Biochemist: The target is a helix-turn-helix domain-containing protein from Alphaproteobacteria, possibly just one domain of it: MTDDAEIRAQTAREVCPFLSAKQTAFHLGISPNTLRGMRLAGKGPKARRHGHNWRYHIDDIETWSLARSGGEDDA

The starting binder is a nanobody, numbered sequentially along its chain: EVQLVESGGGLVQAGESLRLSCAASGSTSSILVMGWYRQPPGKQREGVAAIFRDGKTVYAESVKGRFAISKANAKNTVYLQMNSLRPEDTAVYYCKVSTVLFPYWGQGTQVTVSS

Structure prediction before any mutation:
Amino acid sequence: MTDDAEIRAQTAREVCPFLSAKQTAFHLGISPNTLRGMRLAGKGPKARRHGHNWRYHIDDIETWSLARSGGEDDA
Amino acid sequence: EVQLVESGGGLVQAGESLRLSCAASGSTSSILVMGWYRQPPGKQREGVAAIFRDGKTVYAESVKGRFAISKANAKNTVYLQMNSLRPEDTAVYYCKVSTVLFPYWGQGTQVTVSS
């Protein structure tokens, strides 16, 4: 079986579509504290709880970013 | 790292159409989302449309039914077909692509719609 080499090749080609809170804040050009505040206020991109951490799907990040004005300038 | 080249802008009359193109090069296998934003004169940049890896599309309400986003995966190119153009569509249009690590922006292309 050649599963190890094939698995490594497939993993290298795969792109994980979920971002951490820190990565999401960077994508949006805001601070992590600002992102947390939005989440606590029921605003911002759709957040998904994963254990003690929050994850954001890139599609949800971009959908939210597309709907707001001025967000891309904050980088 | 991804580089973007936009083309297709110009001056047109109200009611006419334009097609914008944005070709991506570099680490293109890492691209998750491709899209378009615009900055009207004297206003903040606003979202226009995006296309996701699975082909799903989203649009700003002001352009639904008039604009269509599409992509050619073999060319790593995203297109924005803009129909029934109005003077309020006048803006610098920016291509944006997103990876997990970074958003990348094009240089912008001017679209001017005269009445």
């Amino acid at each position: 079986m050649t599963d190890d080499a094939e698995i490594r090749a497939q993993t290298a080609r795969e792109v994980c579509p979920f971002l951490s809170a820190k990565q999401t804040a960077f994508h949006l050009g805001i601070s992590p504290n600002t992102l947390r505040g939005m989440r606590l206020a029921g605003k911002g991109p759709k957040a998904r709880r994963h254990g003690h951490n929050w994850r954001y799907h890139i599609d949800d990040i971009e959908t939210w970013s597309l709907a707001r004005s001025g967000g891309e300038d904050d980088a | 790292e991804v580089q973007l080249v936009e083309s297709g802008g110009g001056l047109v009359q109200a009611g006419e159409s334009l097609r914008l193109s944005c070709a991506a090069s570099g680490s293109t296998s890492s691209i998750l989302v491709m899209g378009w934003y615009r900055q009207p004169p004297g206003k903040q940049r606003e979202g226009v449309a995006a296309i996701f890896r699975d082909g799903k599309t989203v649009y700003a309400e002001s352009v639904k039914g008039r604009f269509a986003i599409s992509k050619a995966n073999a060319k790593n190119t995203v297109y924005l077909q803009m129909n029934s153009l109005r003077p309020e569509d006048t803006a610098v249009y920016y291509c944006k692509v997103s990876t997990v690590l970074f958003p990348y922006w094009g240089q912008g292309t001017q679209v001017t719609v005269s009445s």

Structural biologist: All structures and binding effects here are computational predictions, not experimental measurements.

Biochemist: The binder's V33, in CDR1, rests against target I58 and E62. Would a V33R mutant lose its grip?

Structural biologist: Yes, its predicted grip loosens, and no reliable binding pose emerges. Arginine could in principle pair with E62, but it may be too long for the space valine fills. The starting design remains the parent sequence.

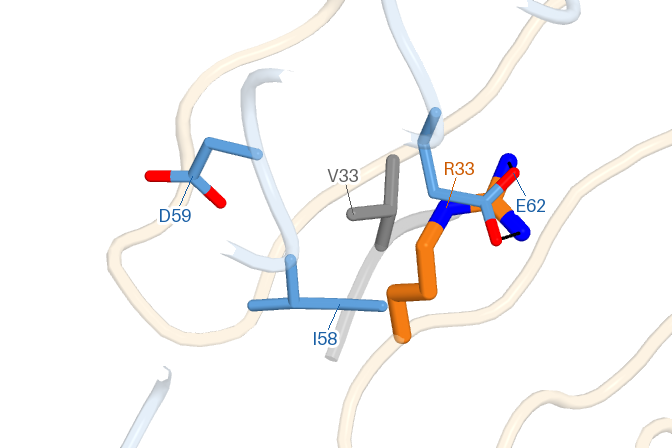
V33R near target I58, D59 and E62, with the old side chain gray, the new one orange and target residues blue. These views use one predicted model apiece and draw its polar contacts as dashes; some don't hold up in repeat predictions, and the text doesn't count them.

Biochemist: In CDR2, binder V58 grazes target T63 and L66. In CDR3, T99 and V100 make backbone hydrogen bonds to target H27, and V100 also touches L19. Is V58W/T99L/V100R expected to increase affinity?

Structural biologist: Yes, a large increase is expected, and this becomes the parent sequence. W58 covers target L66 and A67, while L99 only brushes H27 and I58. R100 keeps the H27 bond, lies against C16 and L19, and hydrogen-bonds to Q23 and the backbones of C16 and F18. Binder S30, Y37 and A50 gain contacts too. Greater nonpolar burial and arginine's reach are plausible reasons, but this mutant cannot apportion the credit.

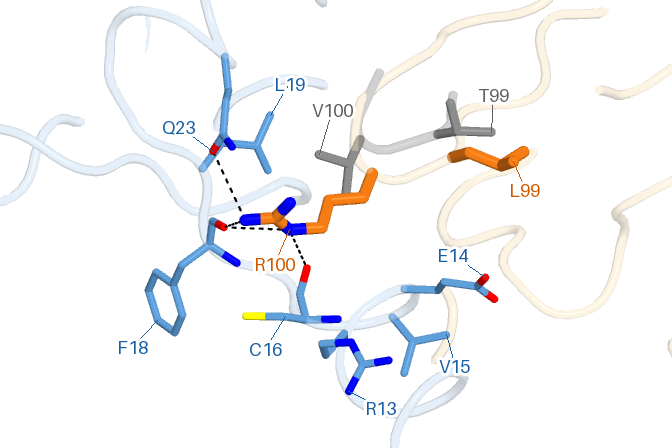
V100R and T99L with target R13 to C16, F18, L19 and Q23.

Biochemist: Binder F52, in CDR2, leans on target D59 and E62. Would F52Y be a step backward?

Structural biologist: Yes, predicted binding worsens sharply, leaving no trustworthy pose. Tyrosine adds only a hydroxyl, so I suspect a snug site with little tolerance for extra size or polarity. F52 stays.

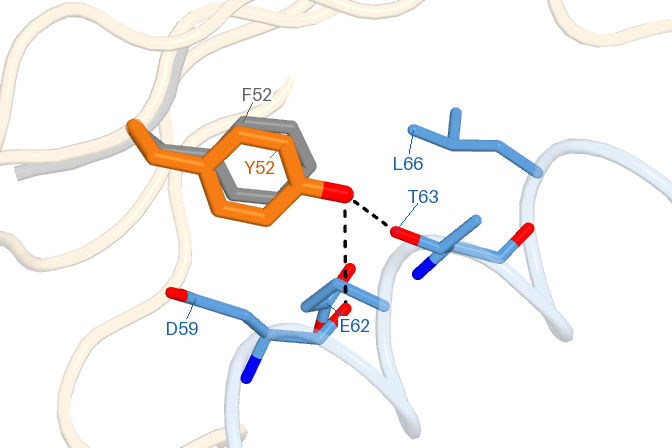
F52Y with target D59, E62, T63 and L66.

Biochemist: Binder W58 now covers target L66 and A67. Would W58A weaken the hold?

Structural biologist: Yes, the modelled hold weakens, so we keep tryptophan. Alanine scarcely reaches L66, and binder F52 and K96 stop packing against target E62. This isolates a contribution from the large ring, probably through burying the helix's nonpolar surface.

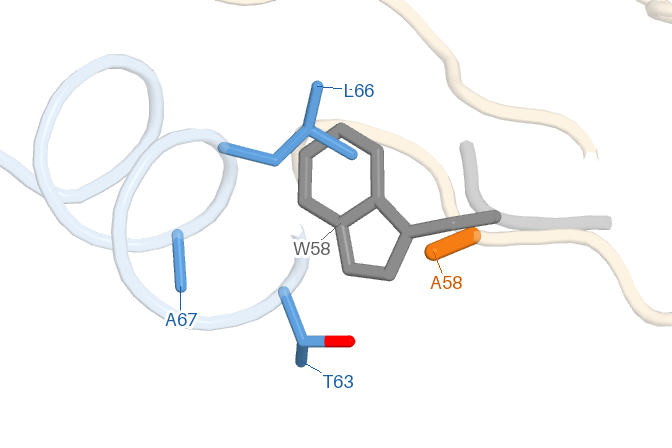
W58A with target T63, L66 and A67.

Biochemist: Binder S30, in CDR1, hydrogen-bonds to target E14. Should S30R raise affinity?

Structural biologist: No, little change is expected, and serine stays. Arginine forms a salt bridge with E14 and touches V15, but the cost of desolvating and ordering a long, charged side chain may cancel the benefit.

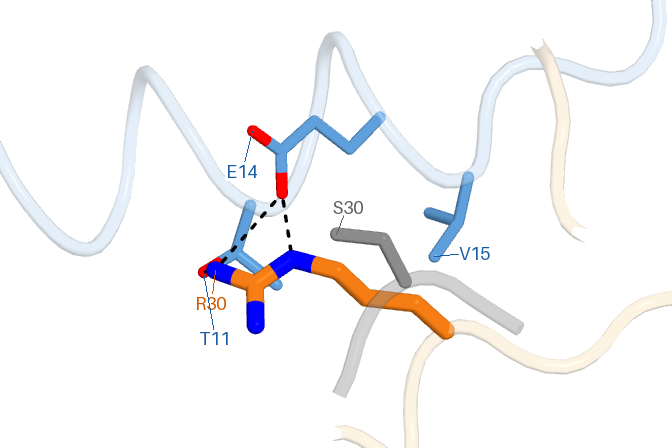
S30R with target T11, E14 and V15.

Biochemist: Binder F52 sits against two target acids, D59 and E62. Would F52K set the binder back?

Structural biologist: Yes, a long way, by prediction, so it is dropped. Lysine touches D59 without forming a salt bridge. Binder Y37 loses its hydrogen bond to target E62, and A50 and K96 lose packing contacts. The ring's shape seems to matter more than an opposite charge.

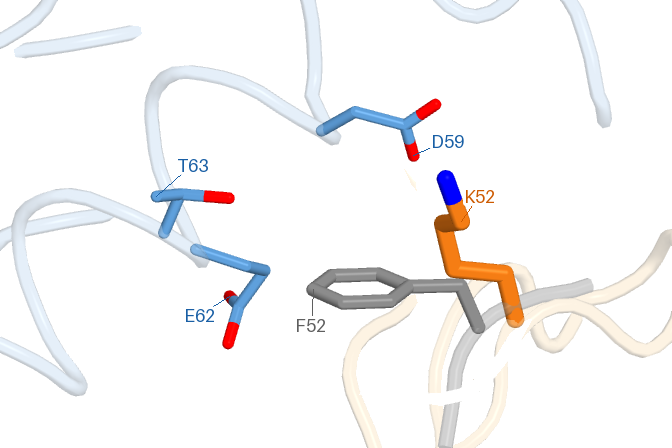
F52K with target D59, E62 and T63.

Biochemist: Binder R100 bonds to target C16, F18, Q23 and H27 and lies against L19. Would R100E loosen the grip?

Structural biologist: Yes, the computed grip loosens greatly, and R100 stays. That whole network disappears, leaving a faint contact with target E14. Glutamate's carboxylate cannot donate hydrogen bonds to backbone carbonyls as arginine can, and E14 may repel it.

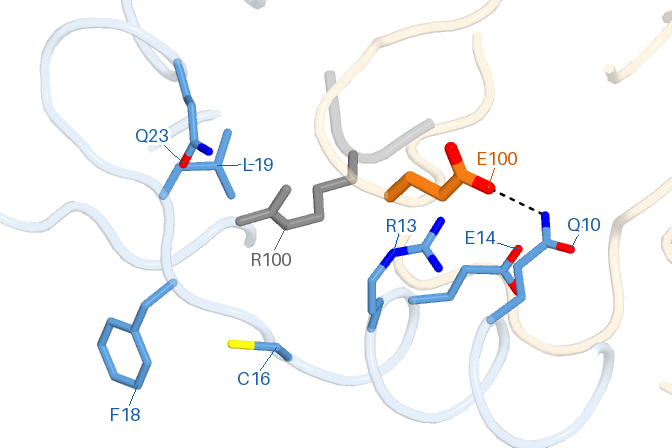
R100E with target E14, C16, F18, L19 and Q23.

Biochemist: Binder F102, in CDR3, packs against target F26. Is F102N expected to improve affinity?

Structural biologist: No, it is expected to be about the same, and the parent sequence stands. Asparagine only skims F26 and H27. Around target E62, binder S98 gains a contact while Y37, F52 and K96 lose some. The aromatic pairing apparently offers little net benefit.

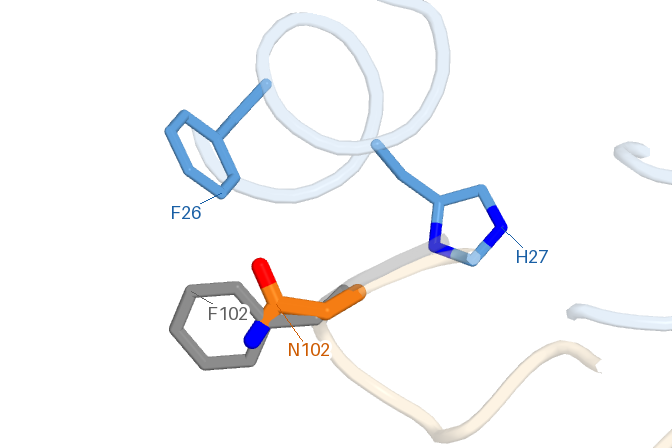
F102N with target F26 and H27.

Biochemist: Would W58E, replacing the binder's ring over target L66 and A67, be a step backward?

Structural biologist: Yes, a large one in the prediction, with no dependable pose. It probably both removes the nonpolar cover and puts a charge against a hydrophobic patch. W58 remains.

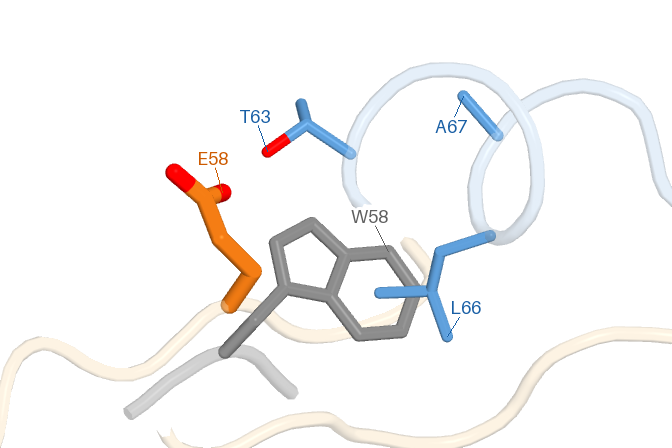
W58E with target T63, L66 and A67.

Biochemist: In this parent sequence, binder V33 touches only target E62. Would V33K cost it grip?

Structural biologist: Yes, the predicted grip is far weaker, and the complex cannot be placed with confidence. Both long cations have fared poorly here, which suggests limited room, and binder K96 already pairs with E62. We keep valine.

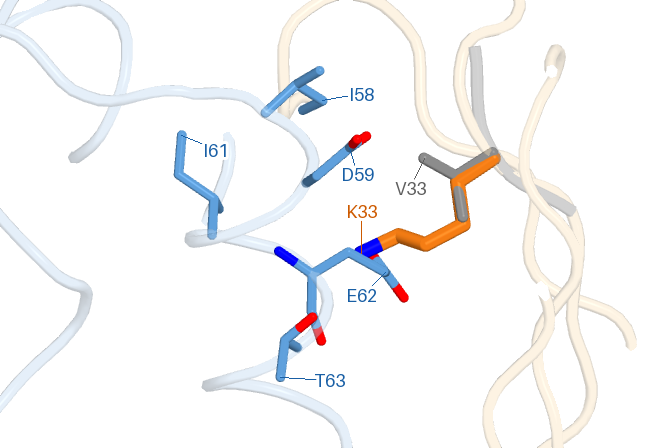
V33K laid onto the earlier design's pose, with target I58, D59 and I61 to T63.

Biochemist: Binder F52 packs on target D59 and E62. Should the neutral, polar change F52Q increase affinity?

Structural biologist: No, a steep decrease is expected, without a credible pose, so F52 stays. Together with tyrosine and lysine, this suggests the site prefers a nonpolar ring despite its acidic neighbors.

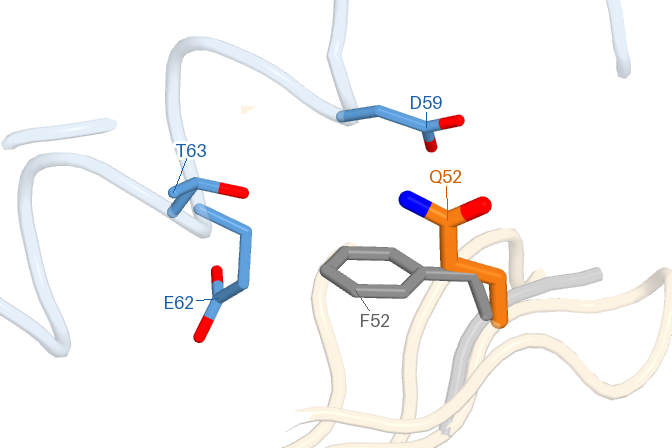
F52Q laid onto the earlier design's pose, with target D59, E62 and T63.

Biochemist: Binder A50, in CDR2, touches target L66. Would A50L be a setback?

Structural biologist: Yes, modelled binding is much worse, and no convincing pose appears. Leucine suits L66 chemically, so the likely problem is crowding where a methyl group already reaches the target. Alanine is retained.

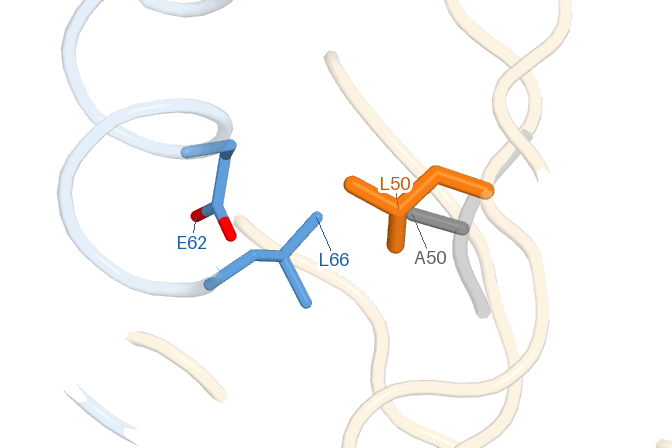
A50L with target E62 and L66.

Biochemist: Binder L32, in CDR1, touches target V15 and I58. L99 brushes H27 and I58, and P103, in CDR3, rests on H27. Would L32I/L99K/P103G lose grip?

Structural biologist: Yes, its predicted grip slackens, and none of these changes is kept. I32 holds I58 but misses V15, K99 remains marginal, and G103 makes no lasting contact. Binder S30 and Y37 also lose their hydrogen bonds to the target. Reduced packing or a floppier CDR3 could be responsible, but no single change can be blamed.

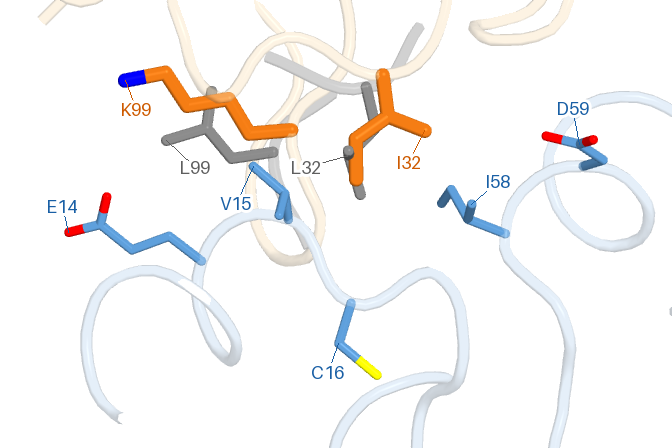
L32I and L99K with target E14, V15, C16, I58 and D59.

Biochemist: Binder F102 still lies against target F26. Is F102G expected to increase affinity?

Structural biologist: Yes, an increase is expected, and it joins the parent sequence. G102 makes a backbone hydrogen bond to H27. Binder G47 and R100 gain bonds to the backbones of target L66 and R13, respectively, although the S30 bond to E14 and the R100 bond to Q23 go. Since asparagine brought no gain, glycine's backbone freedom may be what lets the loop settle.

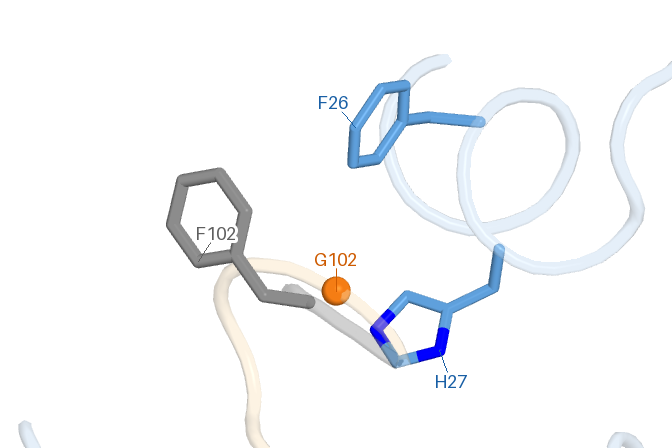
F102G with target F26 and H27.

Biochemist: Binder R53, in CDR2, touches target V15. Would R53Y be a step backward?

Structural biologist: No, the prediction is more like standing still, and R53 stays. Tyrosine meets target P17, H57 and I58, and its backbone bonds to D59. Meanwhile, binder K96 and R100 lose packing against E62 and L19, so the gains may simply be offset.

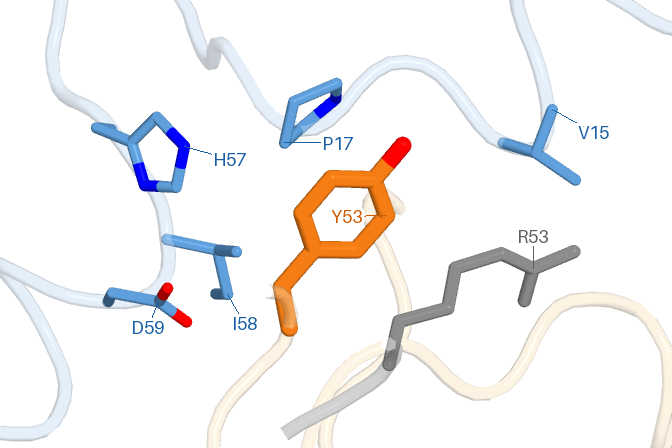
R53Y with target V15, P17, H57, I58 and D59.

Biochemist: Binder F52 contacts target D59 and E62, R53 contacts V15, and S98, in CDR3, hydrogen-bonds to E62. Would F52R/R53L/S98L loosen the hold?

Structural biologist: Yes, the computed hold is looser, so the parent sequence is unchanged. R52 touches D59 and bonds to T63, L53 meets P17 and I58, and L98 trades the E62 hydrogen bond for packing on I58 and E62. Binder G47 and A50 lose their contacts with target L66. Earlier mutants make the loss of F52 a suspect, though it is not isolated here.

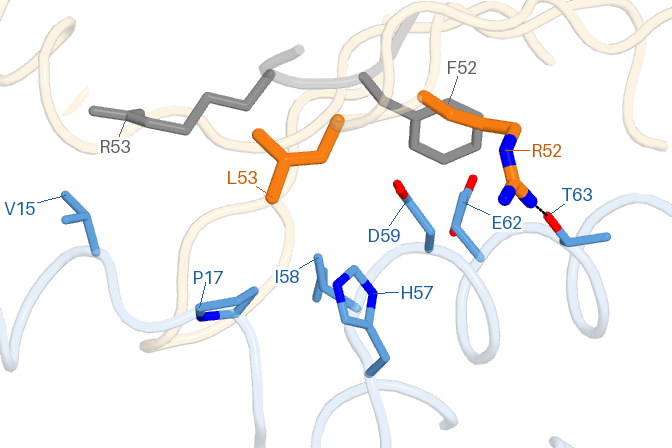
F52R and R53L with target V15, P17, H57 to D59, E62 and T63.

Biochemist: Binder L101, in CDR3, only grazes target F26 and H27. Should L101E raise affinity?

Structural biologist: Yes, a rise is expected, and E101 enters the parent sequence. Glutamate grazes the same residues, so the contacts don't explain the gain. A largely exposed position may simply suit a polar side chain.

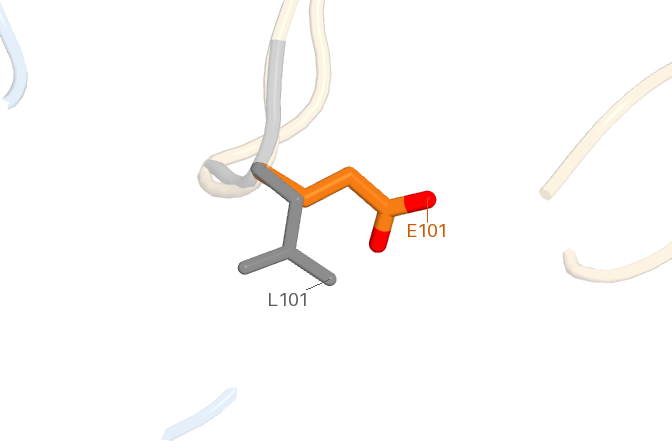
L101E, with no target residue close enough to be drawn.

Biochemist: Binder W58 covers target L66 and A67, and L99 now makes a backbone bond to H27. R100 touches E14 to C16 and L19, and bonds to C16, F18 and H27. Would W58V/L99S/R100V be a step backward?

Structural biologist: Yes, predicted binding falls heavily, and the mutant is set aside. V58 hardly touches L66, S99 hardly touches H27, and V100 just skims C16, L19 and Q23. That fits the single changes at binder positions 58 and 100, though the share from each change here is unknown.

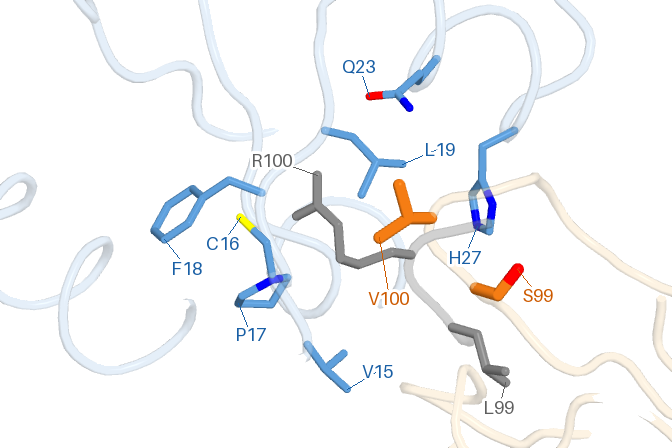
R100V and L99S with target V15 to L19, Q23 and H27.

Biochemist: Binder F52 rests on target D59 and E62, L99 bonds to H27, and R100 has its network around C16 and F18. Would F52M/L99A/R100S lose grip?

Structural biologist: Yes, the modelled grip is far looser, so these changes are not kept. M52 preserves both contacts and adds T63, and A99 retains the backbone bond, but S100 barely reaches V15 and H27. Binder R53 shifts from V15 toward P17, I58 and D59. Losing arginine's network is a likely cause, although methionine may also fit less well than phenylalanine.

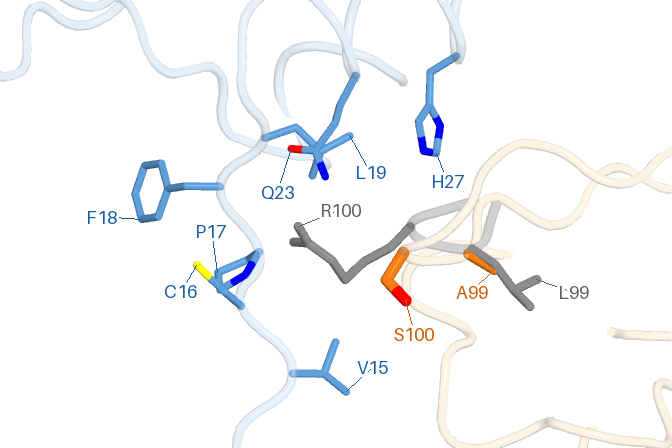
R100S and L99A with target V15 to L19, Q23 and H27.

Biochemist: Which design comes out best overall?

Structural biologist: The one carrying V58W/T99L/V100R/L101E/F102G. It is predicted to bind far better than the start, with a confidently modelled interface.

Its sequence is: EVQLVESGGGLVQAGESLRLSCAASGSTSSILVMGWYRQPPGKQREGVAAIFRDGKTWYAESVKGRFAISKANAKNTVYLQMNSLRPEDTAVYYCKVSLREGPYWGQGTQVTVSS

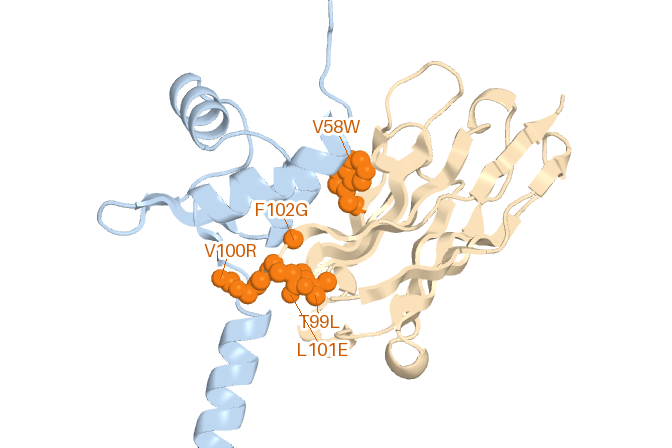
The whole final complex, with the target pale blue, the binder pale orange and side chains that differ from the start as orange spheres.

Biochemist: What does this target want from a binder?

Structural biologist: The predictions favor holding two regions. Along the target helix from I58 to A67, they favor a large aromatic at binder position 58 over L66 and A67, phenylalanine at 52, and compact nonpolar residues at 33 and 50. Binder Y37, K96 and S98 supply polar partners for target E62, though none was changed alone.

Across target E14 to H27, they favor arginine at binder position 100, reaching the C16 and F18 backbones, with the CDR3 backbone bonding to H27. Glycine suits binder position 102 and glutamate suits 101, while 30 and 53 each tolerate the single change tried.

They argue against long cations at binder position 33, bulk at 50, polar replacements at 52, small or acidic residues at 58, and giving up R100. On this target, a nearby acid is not reason enough to add a positive charge, and extra contacts need not mean stronger predicted binding.